The target was ribonuclease HII from the Asgard group.

Target sequence, possibly a single domain: MTGLHGTAGIDEAGRGPMIGPMVICGVLIDSAKLPELVEIGAKDSKTLSHSQRLKLKEKIMLVISKMEIRYVSAADIDRLRKRTTLNEIEVAEFVSIARALKPQEIYLDAADVKADRFGEKIGNLSGLASKGAKIVSEHKADSKYPIVSAASIIAKVERDRAISEYHKKYGDFGSGYPSDPKTVDFVTNLVRNNQKLPPIIRKSWESVRKILDEESAEQSTLD

Starting minibinder sequence: MGRIRVDWGENREAQDFLAAVMLELIRERRRARGELTEETDREDAAMLREVVDNPPEISVTFER

The predicted pose of the binder on its target:
């Protein structure tokens, strides 16, 4: 008797931004209900607006049997990255979720260049592999497997909510991504005004380090 | 009908499990780089205890 049941998917949101948490979501569904998940349209998640994702999340919640969400703050990312990598942080969080969900089969959106290694670590460390669970770890799994797309939608909704709350406290800094001019301007203005970077900023990020270095060099030439 | 449960990080067993997993992954990395010593292992374990003792604001579970 394994105690394992159903089909799970795990994905994250907010791996790349320089502001805000990384959010990891896992969902579990009775395998007989997988067609209902397909009907909701979870598979077409990649181009959805925030409000479309919210509506899909509500429908997903009606058909899944379990959900687990983990939030990894920018401050914890910075602290952990002093000793390990973002990939290993994701492995640990995926392991925790996979263990809590106890699925017979699980689909993982791999954060590692070597998707097989990612899945093997999670299967071993969660105990699922030794219990005979099927473990599928693939790049872009959210595009292939409706259960992973469902996890992706929920993770994105929860990250968007966290960012929206931060906007209330710090102002509209945009998306938190380094490609977003609002985000870059927000961090740059803090540095130019010699203000302490708030804890929502990932100080270990290359994009943040570049802003700090460039503004420091600018001040040196003016002195 | 489903139930949403908010975990405030008070589950000591889950915190200990996450810390142990993180520490083992850090050990693997240090071992591969020749950086695993009693001192670095002790320092890593202490840092991980601090991280998991101050979890994210919430951890959300749902179970039907």
């Amino acid at each position: 008797m394994t105690g394992l049941h159903g089909t799970a998917g795990i994905d994250e949101a907010g791996r790349g931004p320089m502001i805000g948490p990384m959010v990891i979501c896992g969902v579990l569904i009775d395998s007989a209900k997988l067609p209902e998940l397909v009907e909701i349209g979870a598979k077409d998640s990649k181009t959805l607006s925030h409000s479309q994702r919210l509506k899909l999340k509500e429908k997903i919640m009606l058909v899944i049997s379990k959900m687990e969400i983990r939030y990894v703050s920018a401050a914890d990312i910075d602290r952990l990255r002093k000793r390990t990598t973002l990939n290993e942080i994701e492995v640990a969080e995926f392991v925790s979720i996979a263990r809590a969900l106890k699925p017979q089969e699980i689909y993982l959106d791999a954060a590692d260049v070597k998707a097989d290694r990612f899945g093997e670590k999670i299967g071993n460390l969660s105990g699922l592999a030794s219990k005979g669970a099927k473990i599928v770890s693939e790049h872009k799994a959210d595009s292939k497997y409706p259960i992973v797309s469902a996890a992706s939608i929920i993770a994105k909704v929860e990250r968007d909510r966290a960012i929206s709350e931060y906007h209330k406290k710090y102002g509209d800094f945009g998306s938190g991504y380094p490609s977003d001019p609002k985000t870059v301007d927000f961090v740059t203005n803090l540095v130019r005004n010699n203000q302490k970077l708030p804890p929502i900023i990932r100080k270990s990020w290359e994009s943040v380090r570049k802003i700090l270095d460039e503004e420091s060099a600018e001040q040196s030439t003016l002195d | 009908m489903g139930r949403i449960r908010v975990d405030w990080g008070e589950n000591r067993e889950a915190q200990d499990f996450l810390a142990a997993v993180m520490l083992e992954l850090i050990r693997e990395r240090r071992r591969a780089r020749g950086e695993l010593t009693e001192e670095t292992d002790r320092e890593d374990a202490a840092m991980l205890r601090e991280v998991v003792d101050n979890p994210p604001e919430i951890s959300v579970t749902f179970e039907r």

Every structure and outcome here was predicted, and none rests on a binding measurement.

## V51I

The V51I replacement, in the binder's second helix, was predicted to boost binding over the starting design. Valine had rested against the target's Asp76 and Arg79. Isoleucine kept both contacts and also reached Leu80, so its extra carbon probably extended the hydrophobic packing. Although binder Leu25 lost touch with target Leu125, this mutant became the current lead.

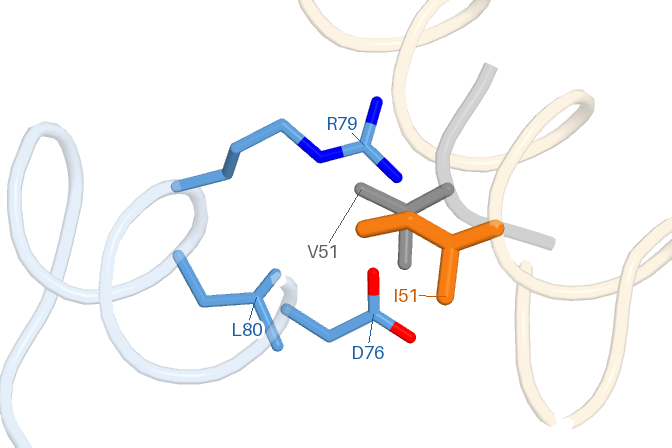
V51I, with the old side chain in gray, the new one in orange, and target Asp76, Arg79 and Leu80 in blue. The close-ups each come from a single predicted structure, whose polar contacts are dashed; some don't hold up in repeat predictions, and the text doesn't count them.

## L18W

Predicted affinity rose with L18W, in the binder's first helix. Leucine had touched the target's Ala92 and Glu93, whereas tryptophan lay against Ala92 and Arg70 and hydrogen-bonded to Glu93. A broad ring carrying an NH donor plausibly suited this partly nonpolar, partly charged patch. The replacement was carried forward with V51I.

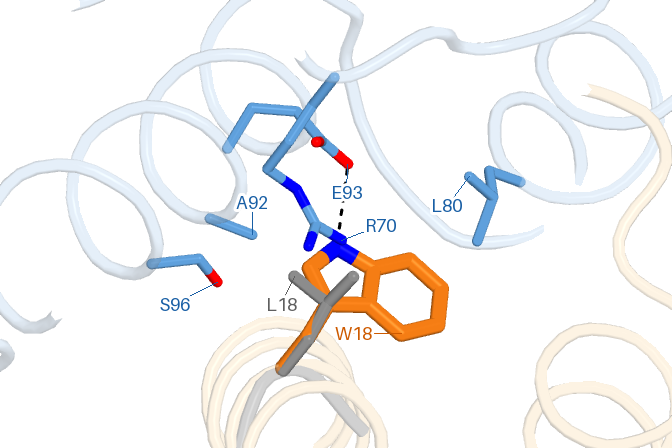
L18W among target Arg70, Leu80, Ala92, Glu93 and Ser96.

## E57S

In the binder's loop, E57S was computed to be neutral. Glutamate had no consistent partner, while the serine residue hydrogen-bonded to the target's Asp76 and the backbone of Tyr71. Contacts along the binder's first helix were both gained and lost, perhaps offsetting those bonds. The current lead was unchanged.

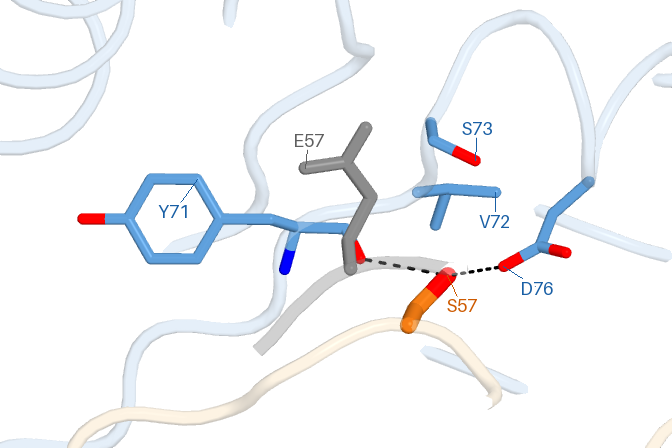
E57S near target Tyr71, Ser73 and Asp76, with the old binder laid onto the new pose.

## R30F

R30F, in the first helix, left predicted affinity about level. Phenylalanine removed a positive charge from beside the target's Arg83 and leaned on that residue. However, binder Met47 parted from target Leu80, and binder Val60 from target Ile69, which may have cancelled any relief of repulsion. The mutant was set aside.

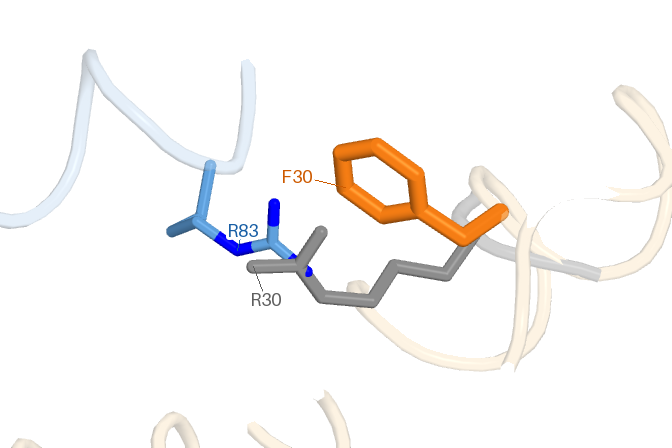
R30F beside target Arg83.

## V21L

On the same helix, V21L made little difference to predicted binding. Leucine kept valine's contacts with the target's Ala92 and Val95 and added Leu125. One turn away, binder Leu25 lost target Glu88, Val91 and Ala92, suggesting that the larger side chain merely redistributed the packing. Valine stayed.

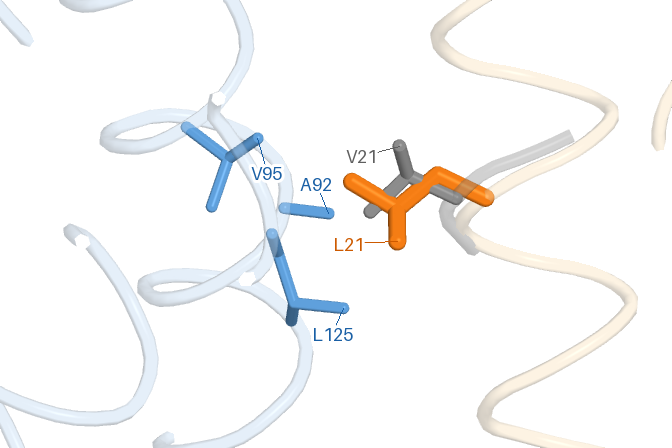
V21L with target Ala92, Val95 and Leu125.

## V60W

The V60W mutant, altered in the binder's second strand, was predicted to bind about as well as the current lead. Tryptophan still touched the target's Ile69, reached Tyr71 and Arg161, and hydrogen-bonded to Tyr71. Valine's backbone hydrogen bond to Ile69 disappeared, so side-chain contact was apparently traded for strand pairing. The replacement was not kept.

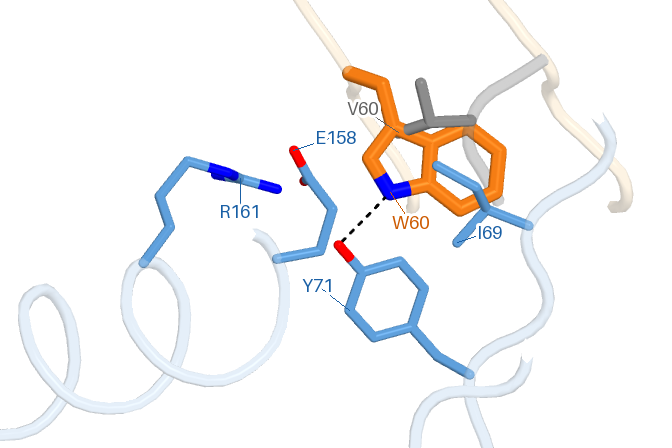
V60W near target Ile69, Tyr71 and Arg161, with the old binder laid onto the new pose.

## E50Y

In the second helix, E50Y was predicted neither to stabilize nor to destabilize the complex. Glutamate's salt bridge with the target's Arg79 gave way to tyrosine packing against the same arginine, and binder Leu25 regained target Leu125. The current lead stood.

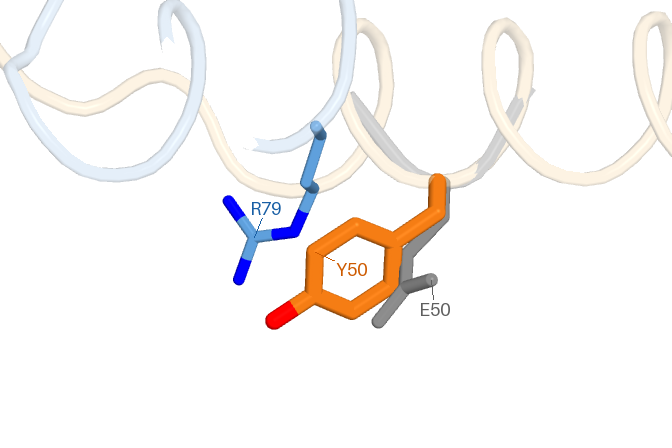
E50Y beside target Arg79.

## E50R

Reversing the charge with E50R also left predicted affinity essentially unchanged. Arginine found no lasting partner, and the target's Arg79 lost both the salt bridge and its contact with binder Met47. Together, the two mutants suggested that this bridge contributed little. Glu50 nevertheless remained in the binder.

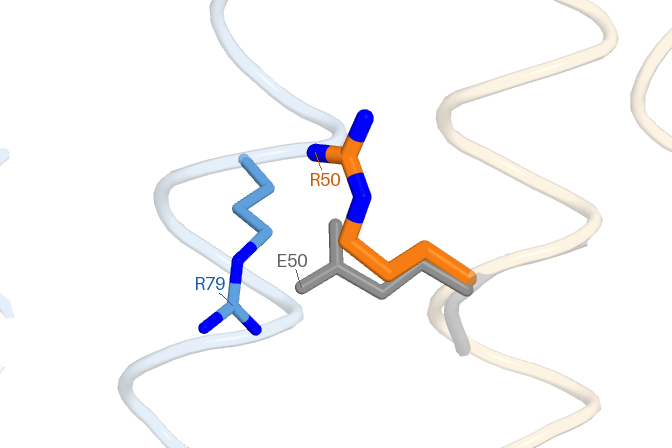
E50R beside target Arg79.

## I58P

I58P, in the loop before the second strand, was computed to be favorable. Isoleucine had packed against the target's Tyr71, which proline only grazed, so the contacts did not explain the gain. Proline restricts backbone rotation and may have held the loop in a suitable shape. It joined the current lead.

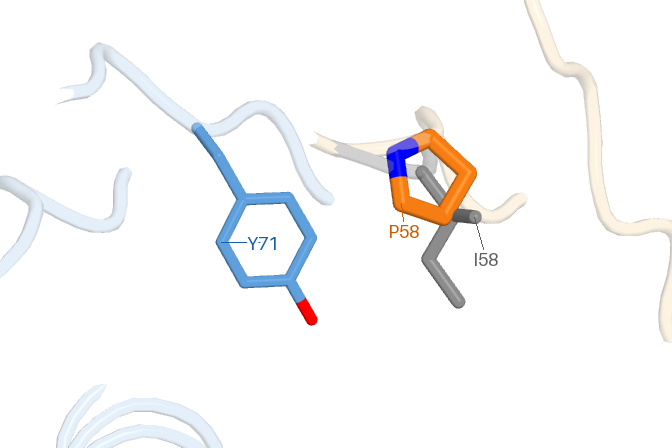
I58P next to target Tyr71.

## D44S

Predicted binding held steady with D44S, in the second helix. Serine gave up aspartate's salt bridge to the target's Arg83 and hardly reached that residue. The binder's neighboring Glu43 formed a bridge instead, probably compensating for the loss. This mutant was not carried forward.

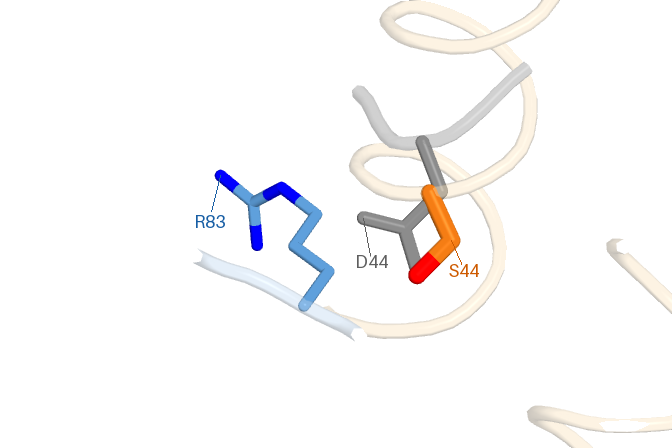
D44S next to target Arg83.

## S59T

The second-strand replacement S59T was predicted to stabilize the complex. Serine had only brushed the target's Ile69, whereas threonine settled against Glu68, and binder Pro56 gained contact with target Asp76. Threonine's branched side chain favors strand conformations, which may have helped alongside the added packing. This mutant became the current lead.

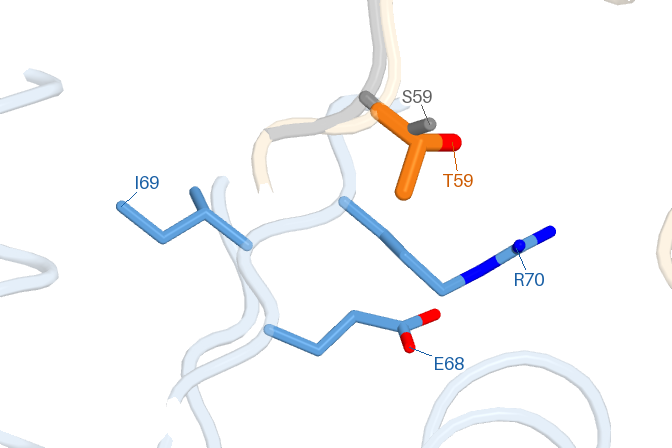
S59T alongside target Glu68, Ile69 and Arg70.

## V60T

Predicted affinity fell sharply with V60T, at the next position. Threonine preserved both the backbone hydrogen bond and the packing with the target's Ile69, though binder Thr59 lost target Glu68. Since the much larger tryptophan had been tolerated, the likely problem was polarity: a hydroxyl now stood in for a methyl beside a hydrophobic partner. Valine was retained.

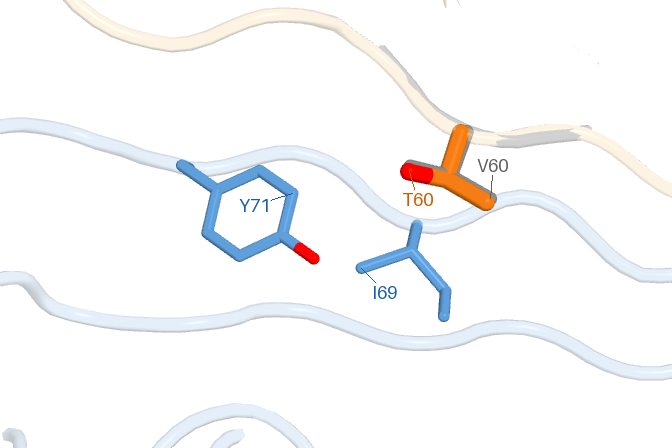
V60T with target Ile69 and Tyr71.

## F62D

Farther along the strand, F62D was computed to be strongly unfavorable. Phenylalanine had nestled among the target's Met61, Ile64, Ser65, Lys66 and Met67, pairing its backbone with Met67. Aspartate held none of these contacts, the binder shifted, and its Pro56, Glu57 and Thr59 lost contacts too. A small, charged side chain presumably could not substitute for an aromatic anchor, and the mutant was dropped.

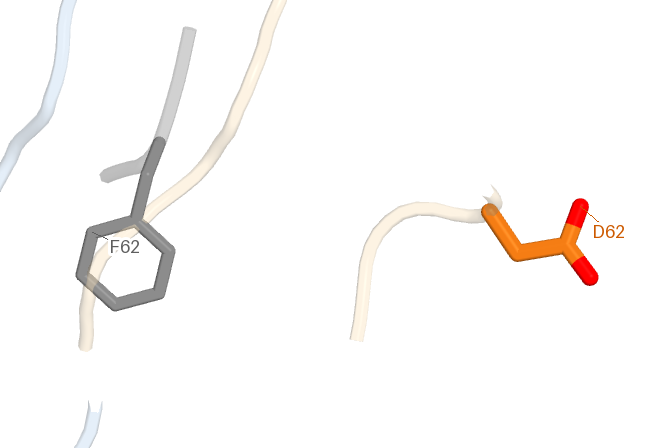
F62D, with the old binder laid onto the new pose and no target residue close enough to draw.

## R64W

At the binder's C-terminus, R64W was predicted to diminish binding greatly. Arginine had hydrogen-bonded to the backbone of the target's Met61, Leu62 and Ile64, at the end of a helix. Tryptophan kept the packing and backbone pairing with target Ser65 but lost those other bonds. Its single ring NH probably could not match arginine's spread of donors. The current lead kept arginine.

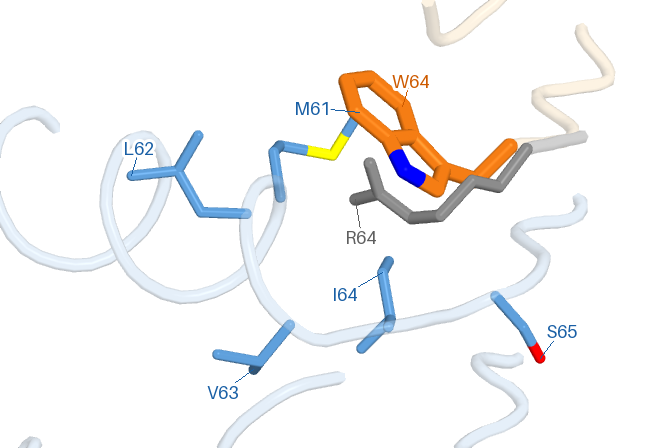
R64W near target Met61, Leu62, Ile64 and Ser65.

## E57L

Back in the loop, E57L had no appreciable effect on predicted affinity. In the current lead, glutamate lay against the target's Tyr71 and Ser73. Leucine kept both and added Pro21, but binder Pro56 lost target Ser73 and Asp76, possibly an even exchange. The replacement was not adopted.

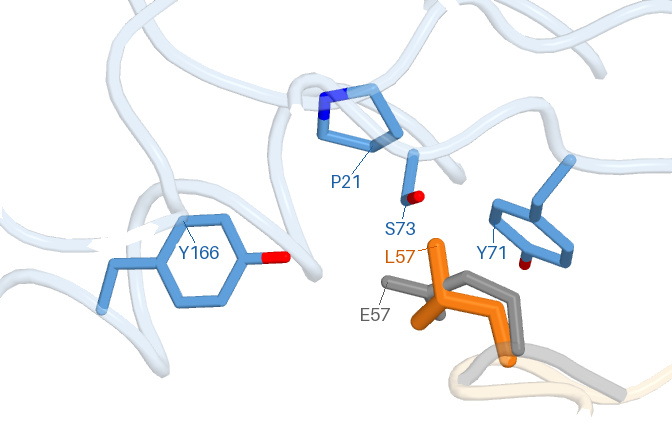
E57L among target Pro21, Tyr71, Ser73 and Tyr166.

## What the predictions favored

The best design overall carried L18W/V51I/I58P/S59T. Its interface was modelled with confidence, and it was predicted to bind far better than the starting design.

Final sequence: MGRIRVDWGENREAQDFWAAVMLELIRERRRARGELTEETDREDAAMLREIVDNPPEPTVTFER

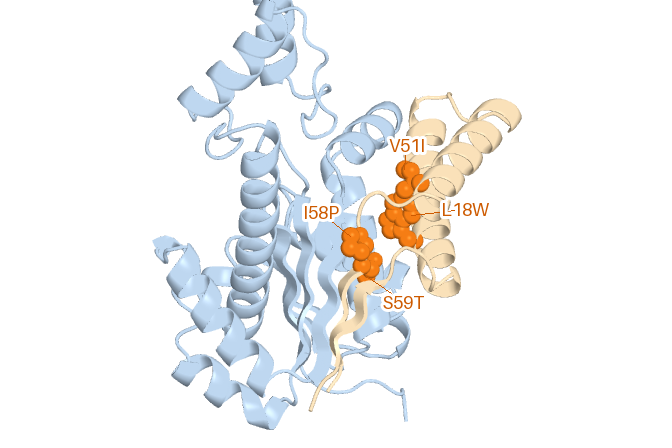
The final complex, with the target in pale blue, the binder in pale orange and the replaced side chains as orange spheres.

The predictions favored a binder strand paired with the target's Ser65 to Ile69 stretch. On the binder, this called for a hydrophobic side chain at position 60, an aromatic anchor like Phe62, and Arg64 to donate hydrogen bonds to the target's backbone. Leading into that segment, proline was preferred at 58 and threonine at 59.

Against the target's helices, the models favored binder Trp18, combining packing with a hydrogen bond to target Glu93, and binder Ile51, reaching target Leu80. The binder's Phe17, Val21, Met22, Leu25, Ile26 and Met47 supplied the surrounding nonpolar surface. Replacements at binder positions 21, 30, 44, 50 and 57 made little predicted difference, even when they added contacts or broke salt bridges. The changes to avoid, by these predictions, were a small polar residue at 60, an acidic one at 62, and the loss of arginine's hydrogen bonds at 64.